Nanobody variants against a bacterial DUF3870 protein

The target is a bacterial protein containing a DUF3870 domain. Its binding site spans helices, strands and adjoining loops, with both hydrophobic and charged side chains.

Target sequence: MTKWRKVLNKQTIYITGEARTTIDNAITKMFGTFYIAFEIILSTDEIIDVDCNATLRLTRDFVNRLFLNHNIIKDEEMLKKEVTTRYFGSSSKAILTAYHDALQHYKKVKNDFKEKR

Starting nanobody (VHH) sequence: QVQLVESGGGLVQPGGSLRLSCAASGFSSSGEVPLAMGWFRQAPGQGLEAVAAISSFDSDTYYADSVKGRFTISRDNSKNTLYLQMNSLRAEDTAVYYCIADARDGRNGGRQDIYWGQGTLVTVSS

The two are predicted to dock like this:
């Protein structure tokens, strides 16, 4: 590991959000629950990786591009708008629900880190 | 698809100043996340040396001991441009300076790759 990478290393955390659906669709047909996973820079709240359990690679890639490089907290309203205006699949509500669930998990985790330090 | 384009090199007298710029593009279309950007240099007959680097997420920086206090790295996120302000230049700063980006490709197992510009020559001579 080079000196400059050590100096600039940032702590990340892994957070998931879930949505359960009562109707089979392309995203949840195999699993019954839709998940989005986020890897986030803890100090800045910036999303640096995104994946989900959608069946189609194109869907997984698109969900990745929707959320990547955004602030999971500060960009909440913009991210919700991006989903509703750019994702016209049957599972858009599942994406919004999973994102909201992940956001609540992240806020709890972040608060726990603040109280310990 | 990632491109890094340097500018601002040239000939300067000892004690003088230069400002290097690096325009960055192509990260969003590649699905890659820049974690840090910086400058490496290679003097004639020498290996590569990391000069300075800056986090893509905050103002944390790295400087080689040989340039601390003389060089300042900065970025302008609205222009996707990285800068290196070089003051109090010395003959030993003569080198080709490369803009680099350390980027993560999350869709390829989180692999990190260093992207390189083509380089810009800085010559410090009387």
């Amino acid at each position: 590991m080079t000196k400059w990478r050590k100096v600039l290393n940032k702590q990340t955390i892994y957070i998931t959000g879930e949505a359960r659906t009562t109707i089979d669709n392309a995203i949840t047909k195999m699993f019954g629950t839709f998940y989005i996973a986020f890897e986030i820079i803890l100090s800045t709240d910036e999303i640096i990786d995104v994946d989900c359990n959608a069946t189609l690679r194109l869907t997984r890639d698109f969900v990745n591009r929707l959320f990547l490089n955004h602030n999971i907290i500060k960009d909440e309203e913009m991210l919700k708008k991006e989903v509703t205006t750019r994702y016209f699949g049957s599972s858009s509500k599942a994406i919004l629900t999973a994102y909201h669930d992940a956001l609540q998990h992240y806020k709890k985790v972040k608060n726990d880190f603040k109280e310990k330090r | 698809q990632v491109q890094l384009v340097e500018s601002g090199g040239g000939l300067v007298q000892p004690g003088g100043s230069l400002r290097l710029s690096c325009a960055a593009s192509g990260f969003s279309s590649s699905g890659e996340v820049p974690l840090a950007m910086g400058w490496f240099r290679q003097a004639p007959g020498q290996g590569l040396e990391a000069v300075a680097a800056i986090s893509s997420f905050d103002s944390d920086t790295y400087y080689a001991d040989s340039v601390k206090g003389r060089f300042t790295i900065s970025r302008d996120n609205s222009k996707n441009t990285l800068y290196l302000q070089m003051n109090s230049l010395r003959a030993e700063d003569t080198a080709v300076y490369y803009c680099i980006a350390d980027a993560r490709d999350g869709r390829n197992g989180g692999r990190q790759d260093i992207y390189w510009g083509q380089g810009t020559l800085v010559t410090v001579s009387s």

All structures and binding outcomes here are computational estimates, and none has been measured. Residues are numbered sequentially along each chain, without an antibody scheme. Mutations are always in the binder, whose variable loops are CDR1, CDR2 and CDR3. Each variant is made from the running best, initially the starting design, and compared with it.

1. What does D102L/R104E do in CDR3? Binder Asp102 lies against target Trp4 and forms a salt bridge with Arg5, while binder Arg104 pairs with target Glu39 and Asp49 and rests on Ile48. Predicted affinity falls, and the starting design stays. No reliable bound structure emerges, but lost charge pairing is a likely cause: leucine is neutral, and glutamate would face other acids.

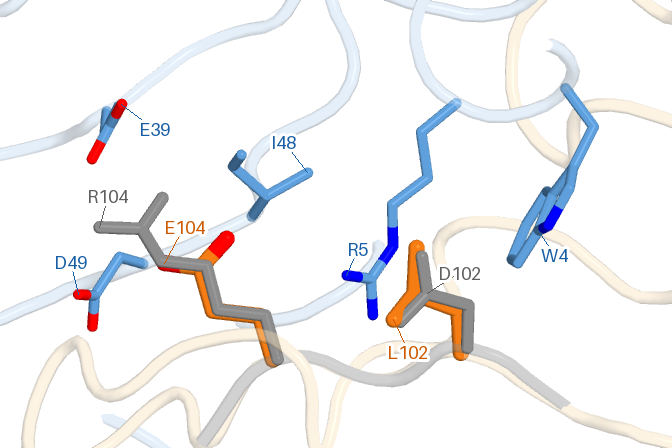
D102L/R104E is laid onto the earlier pose, with old side chains gray, new ones orange, and target Trp4, Arg5, Glu39, Ile48 and Asp49 blue. The close-ups each come from a single predicted structure, whose polar contacts are dashed; the text goes by what most predictions agree on, which may be fewer bonds.

2. How does E32A fare in CDR1? Binder Glu32 only grazes target Asn69. Predicted affinity is higher, and this variant becomes the running best. The alanine just brushes target Leu68, but contacts appear elsewhere: binder Leu35 meets target Ile48, and target Trp4 gains packing from binder Ala50 and a hydrogen bond from binder Asp102. Removing a long, charged side chain with no partner may let the binder settle more closely.

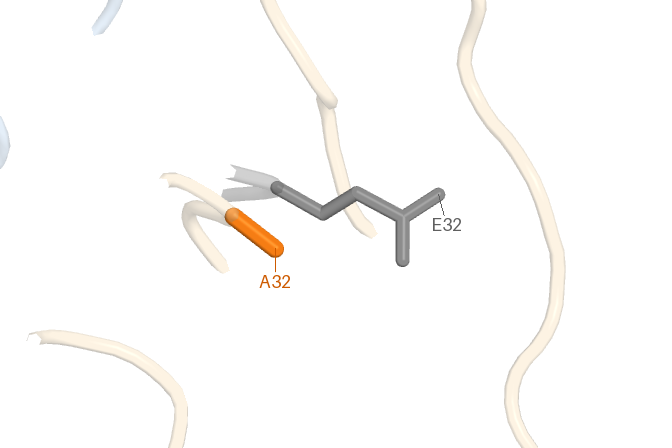
E32A is shown with no target residue near enough to be drawn.

3. What follows from G31V/G106R? Binder Gly31 in CDR1 lightly touches target Leu68, and binder Gly106 in CDR3 just reaches target Asp49. The variant is expected to be a much weaker binder and is set aside. Its position on the target is uncertain, so contacts cannot explain the result. Either new side chain could crowd the interface or restrict a backbone shape that glycine allows.

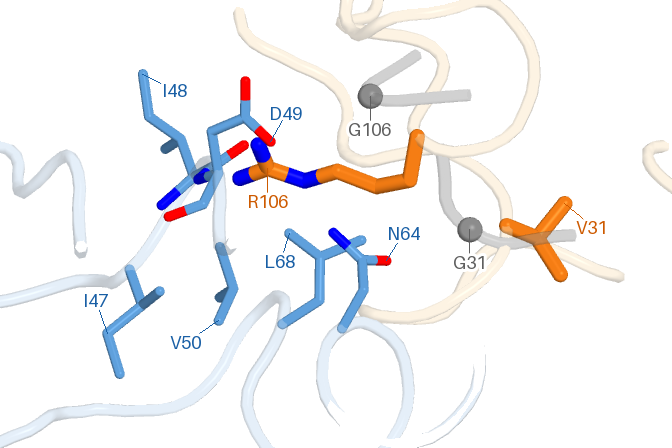
G31V/G106R is laid onto the earlier pose near target Ile48, Asp49, Asn64 and Leu68.

4. What happens with V33F/Q112Y? Binder Val33 in CDR1 nestles against target Ile48, Leu68 and Asn69. Binder Gln112 in CDR3 lies along target Arg5 and makes a backbone hydrogen bond to it. Predicted affinity falls sharply, and neither mutation is kept. There is no dependable model of the complex. Phenylalanine may be too large for the valine's space, though the tyrosine could also be responsible.

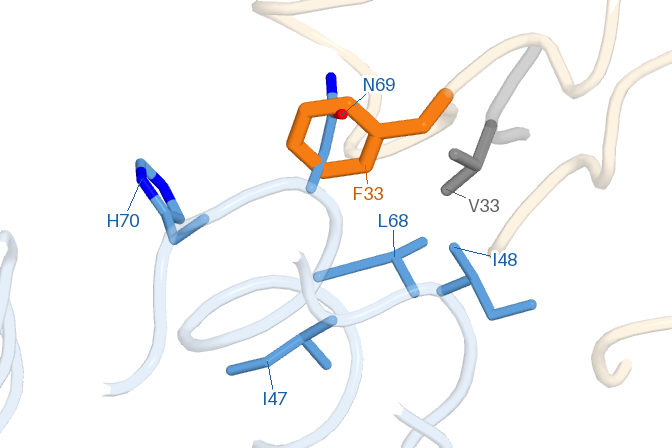
V33F is laid onto the earlier pose among target Ile48, Leu68 and Asn69.

5. How does P34V/G106R compare? Binder Pro34 in CDR1 has no consistent target contact, and binder Gly106 skims target Asp49. Predicted affinity rises, and both mutations join E32A in the running best. Val34 still makes no lasting contact. Arg106 forms salt bridges with target Asp51 and Asp61, hydrogen bonds to the Val50 backbone and lies against Asn64, although the target's like-charged Arg60 is close. Packing also shifts: binder Ile114 gains target Trp4, for example, while binder Leu35 loses its packing with target Ile48. The arginine's reach plausibly helps, but Val34 may contribute by reshaping its loop. Since G106R is accepted here, Val31 becomes the likelier problem in variant 3.

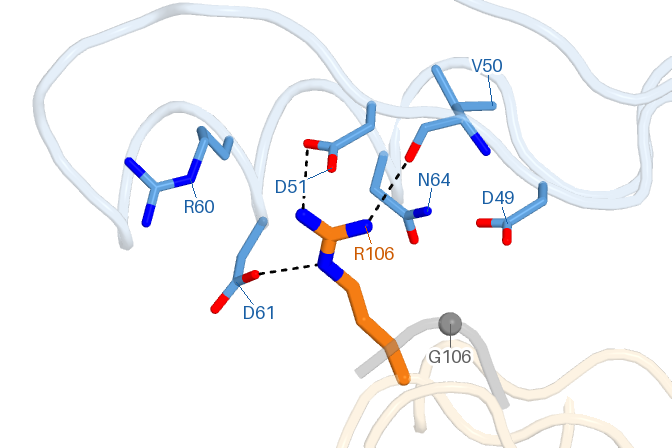
G106R is shown with target Val50, Asp51, Arg60, Asp61 and Asn64.

6. What is the effect of L35F/S55Y? Binder Leu35 in CDR1 now only brushes target Ile48, and binder Ser55 in CDR2 grazes target Leu8 and Lys10. Predicted affinity is far lower, so the running best stands. The variant cannot be placed reliably on the target. One or both aromatic rings may need more room than these positions offer, since a light contact need not mean an empty pocket.

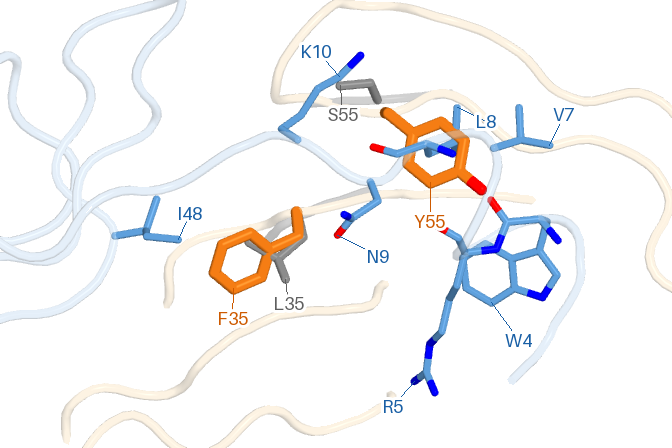
L35F/S55Y is laid onto the earlier pose beside target Trp4, Leu8, Lys10 and Ile48.

7. What comes of V33R/D102L? Binder Val33 sits against target Ile48 and Leu68, while binder Asp102 touches target Trp4 and pairs with Arg5. A much weaker binder is expected, and the pair is dropped. The bound arrangement is uncertain. Arginine would bring a charge to a hydrophobic patch and leucine would remove a salt bridge, so either could account for the loss.

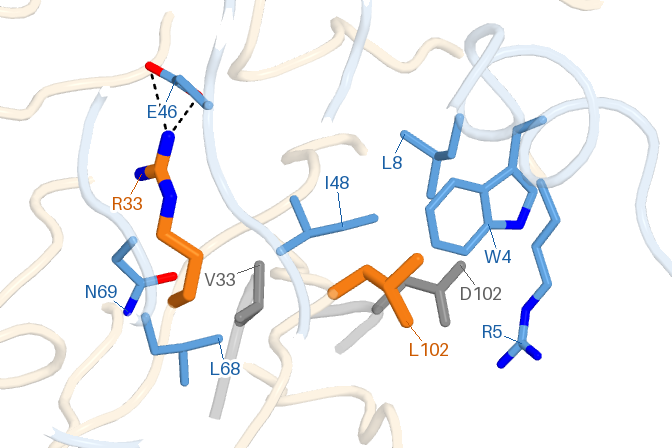
V33R/D102L is shown with target Trp4, Arg5, Ile48 and Leu68.

8. What does S28T/G31Y change in CDR1? Binder Ser28 has only a glancing contact with target Asn69, as binder Gly31 does with target Leu68. The variant is expected to be a stronger binder, and both mutations are carried forward. Thr28 has no persistent contact, whereas Tyr31 packs against target Arg65, and binder Ser29 gains a backbone hydrogen bond to target Asn69. Aromatic rings pair well with arginine's flat, charged end, so the tyrosine seems the likelier contributor, although this pair does not isolate it.

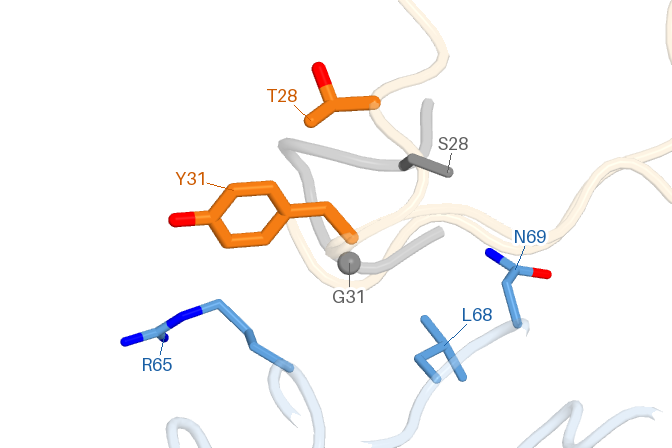
S28T/G31Y is shown with target Arg65, Leu68 and Asn69.

9. How does the same loop respond to A32L/V33S? Binder Ala32 makes a backbone hydrogen bond to target Asn69, and binder Val33 covers target Ile48 and Leu68. Predicted affinity falls steeply, and the variant is discarded. Leu32 retains the backbone bond. Ser33 still meets target Ile48 and adds a hydrogen bond to Asn69, but gives up Leu68. Among other shifts, binder Ser29 loses its bond to target Asn69 and binder Ile114 leaves target Trp4. A small polar side chain probably covers the hydrophobic patch poorly, though leucine's bulk may also disturb the loop.

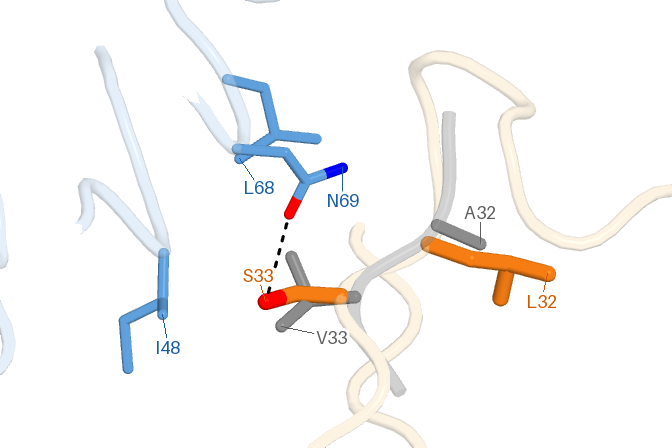
A32L/V33S is shown with target Ile48, Leu68 and Asn69.

10. What about S55T/F57Y in CDR2? Binder Ser55 lightly touches target Leu8 and Lys10, and binder Phe57 rests on target Ile41, Glu46 and Ile48. Predicted affinity is much lower, and the running best is unchanged. No trustworthy pose shows why. The mutations add only a methyl and a hydroxyl group, which suggests a tight fit here or a cost to burying the hydroxyl beside isoleucines.

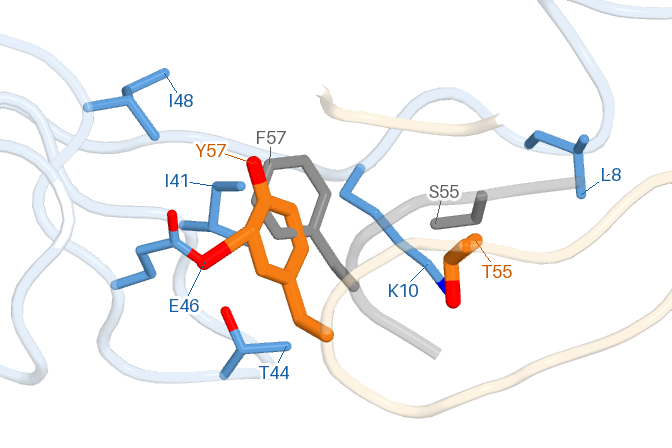
S55T/F57Y is shown with target Leu8, Lys10, Ile41, Glu46 and Ile48.

11. What does R104E do alone? In the running best, binder Arg104 forms a salt bridge with target Glu39. The variant is expected to be a far weaker binder and is not kept. Although its placement is unreliable, the loss belongs to this mutation. Reversing the charge probably turns attraction into repulsion near target Glu39 and Asp49.

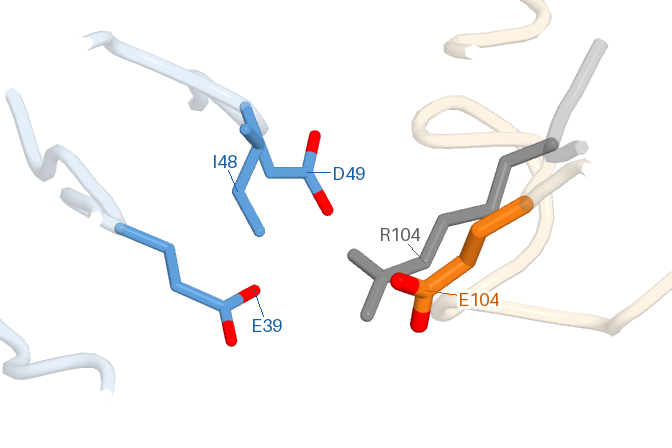
R104E is laid onto the earlier pose by target Glu39, Ile48 and Asp49.

12. How does D58Q/R104V fare? Binder Asp58 in CDR2 pairs with target Lys10, and binder Arg104 with target Glu39. Predicted affinity falls a long way, so both original residues stay. The complex cannot be modelled with confidence. Neither neutral replacement can form a salt bridge, which probably matters, but their shares of the loss cannot be separated.

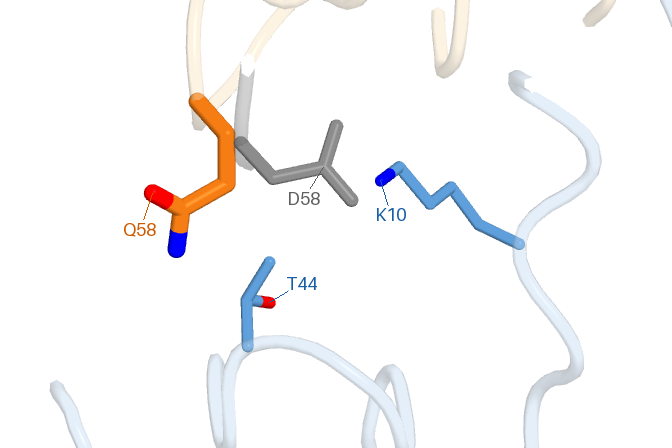
D58Q is shown with target Lys10 and Thr44.

13. What happens with R106Y? Binder Arg106 now pairs with target Asp61 and leans on Asn64. Predicted affinity is about the same, and the running best keeps arginine. Tyrosine finds different partners, hydrogen bonding to the backbone of target Ile48 and packing against Asp49 and Leu68. These contacts appear to offset the lost salt bridge, suggesting that this position does not require a positive charge.

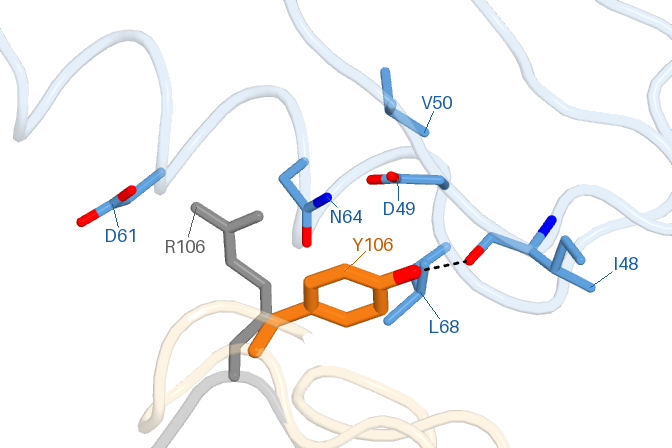
R106Y is shown with target Ile48, Asp49, Asp61, Asn64 and Leu68.

14. What is the effect of D58S? Binder Asp58 makes a salt bridge with target Lys10. Predicted affinity is far lower, and aspartate is retained. Serine hydrogen bonds to the same lysine, while binder Phe57 loses its packing against target Ile48. A neutral hydrogen bond seems a poor substitute for the charge pair, which may also help to position the neighbouring ring.

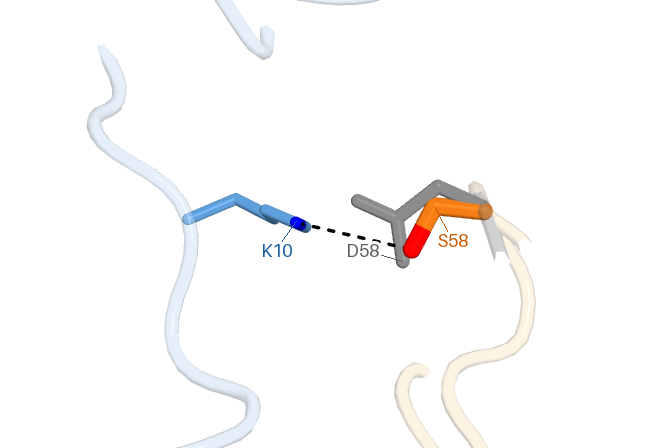
D58S is shown with target Lys10.

15. What does I114E do in CDR3? Binder Ile114 lies against target Trp4. Predicted affinity falls markedly, and the mutation is left behind. Glutamate only skims target Thr2 and Arg5, forming no salt bridge with the arginine. Among other changes, binder Ala50 and Asp102 also lose their packing with target Trp4, although binder Ala53 gains it. The likely cost is poorer hydrophobic cover for the tryptophan.

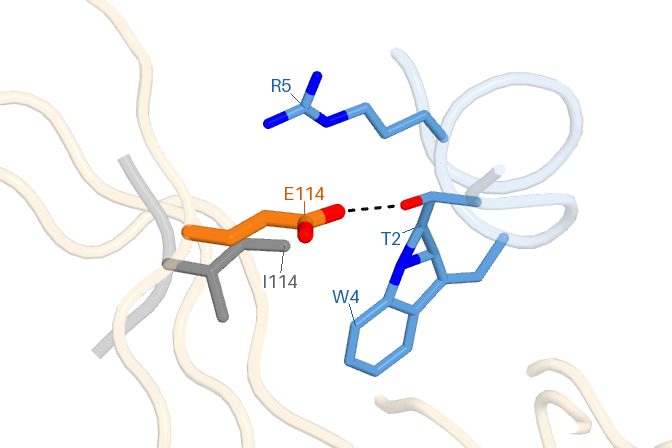
I114E is shown with target Thr2, Trp4 and Arg5.

16. How does F57L compare? Binder Phe57 spans target Ile41, Glu46 and Ile48. The variant is expected to be a much weaker binder, so phenylalanine stays. Leucine reaches only target Ile41. Hydrophobic character alone appears insufficient, and the ring's breadth is probably what lets it cover this strand surface.

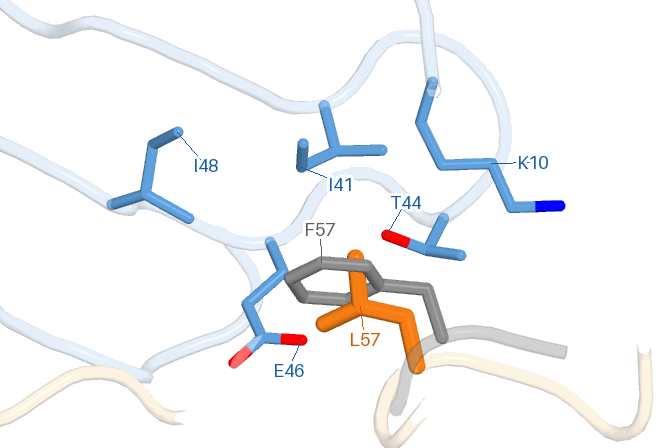
F57L is shown with target Ile41, Glu46 and Ile48.

17. What follows from Y31G? Binder Tyr31 rests against target Arg65. Predicted affinity is lower, and tyrosine remains. Glycine merely brushes target Leu68, and binder Ser29 loses its backbone bond to target Asn69. Binder Arg106 regains contacts with target Val50 and Asp51, apparently without making up the difference. Because Thr28 is still present, this comparison supports a contribution from the tyrosine itself.

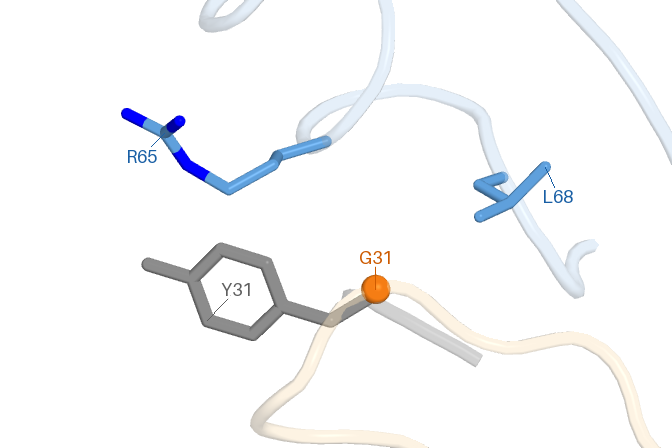
Y31G is shown with target Arg65 and Leu68.

The best design overall is variant 8, which carries S28T/G31Y/E32A/P34V/G106R relative to the start. Its predicted affinity is far higher than that of the starting design, and its interface is modelled with confidence.

Final sequence: QVQLVESGGGLVQPGGSLRLSCAASGFTSSYAVVLAMGWFRQAPGQGLEAVAAISSFDSDTYYADSVKGRFTISRDNSKNTLYLQMNSLRAEDTAVYYCIADARDRRNGGRQDIYWGQGTLVTVSS

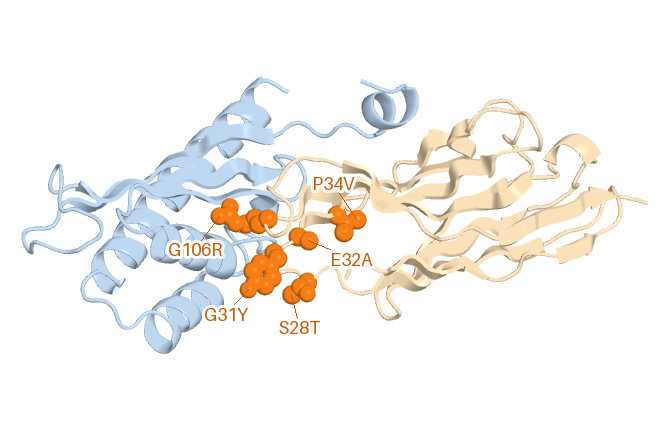
The whole final complex is shown with the target pale blue, the binder pale orange and the side chains that differ from the start as orange spheres.

Against this target, the predictions favor closely fitted hydrophobic contacts. Binder Val33 suits target Ile48 and Leu68, and binder Phe57 supplies a broad ring across target Ile41, Glu46 and Ile48. Target Trp4 is surrounded by binder Phe40, Ala50, Tyr62, Asp102 and Ile114. In CDR1, they favor a small alanine at 32 and a tyrosine at 31 against target Arg65, with backbone hydrogen bonds from binder positions 29 and 32 to target Asn69.

They also favor complementary charges, most clearly binder Asp58 with target Lys10 and binder Arg104 with target Glu39. Binder Asp60 and Asp102 pair with target Lys10 and Arg5 respectively, though neither is tested alone. Binder position 106 accepts arginine or tyrosine about equally.

The changes to avoid in the binder, according to the predictions, are an acid at 104 or 114, loss of the charge at 58, and loss of the ring at 31 or 57. Replacing Val33, enlarging Leu35 or Ser55, and placing valine at 31 or tyrosine at 57 also look unfavorable, although that evidence comes only from paired mutations.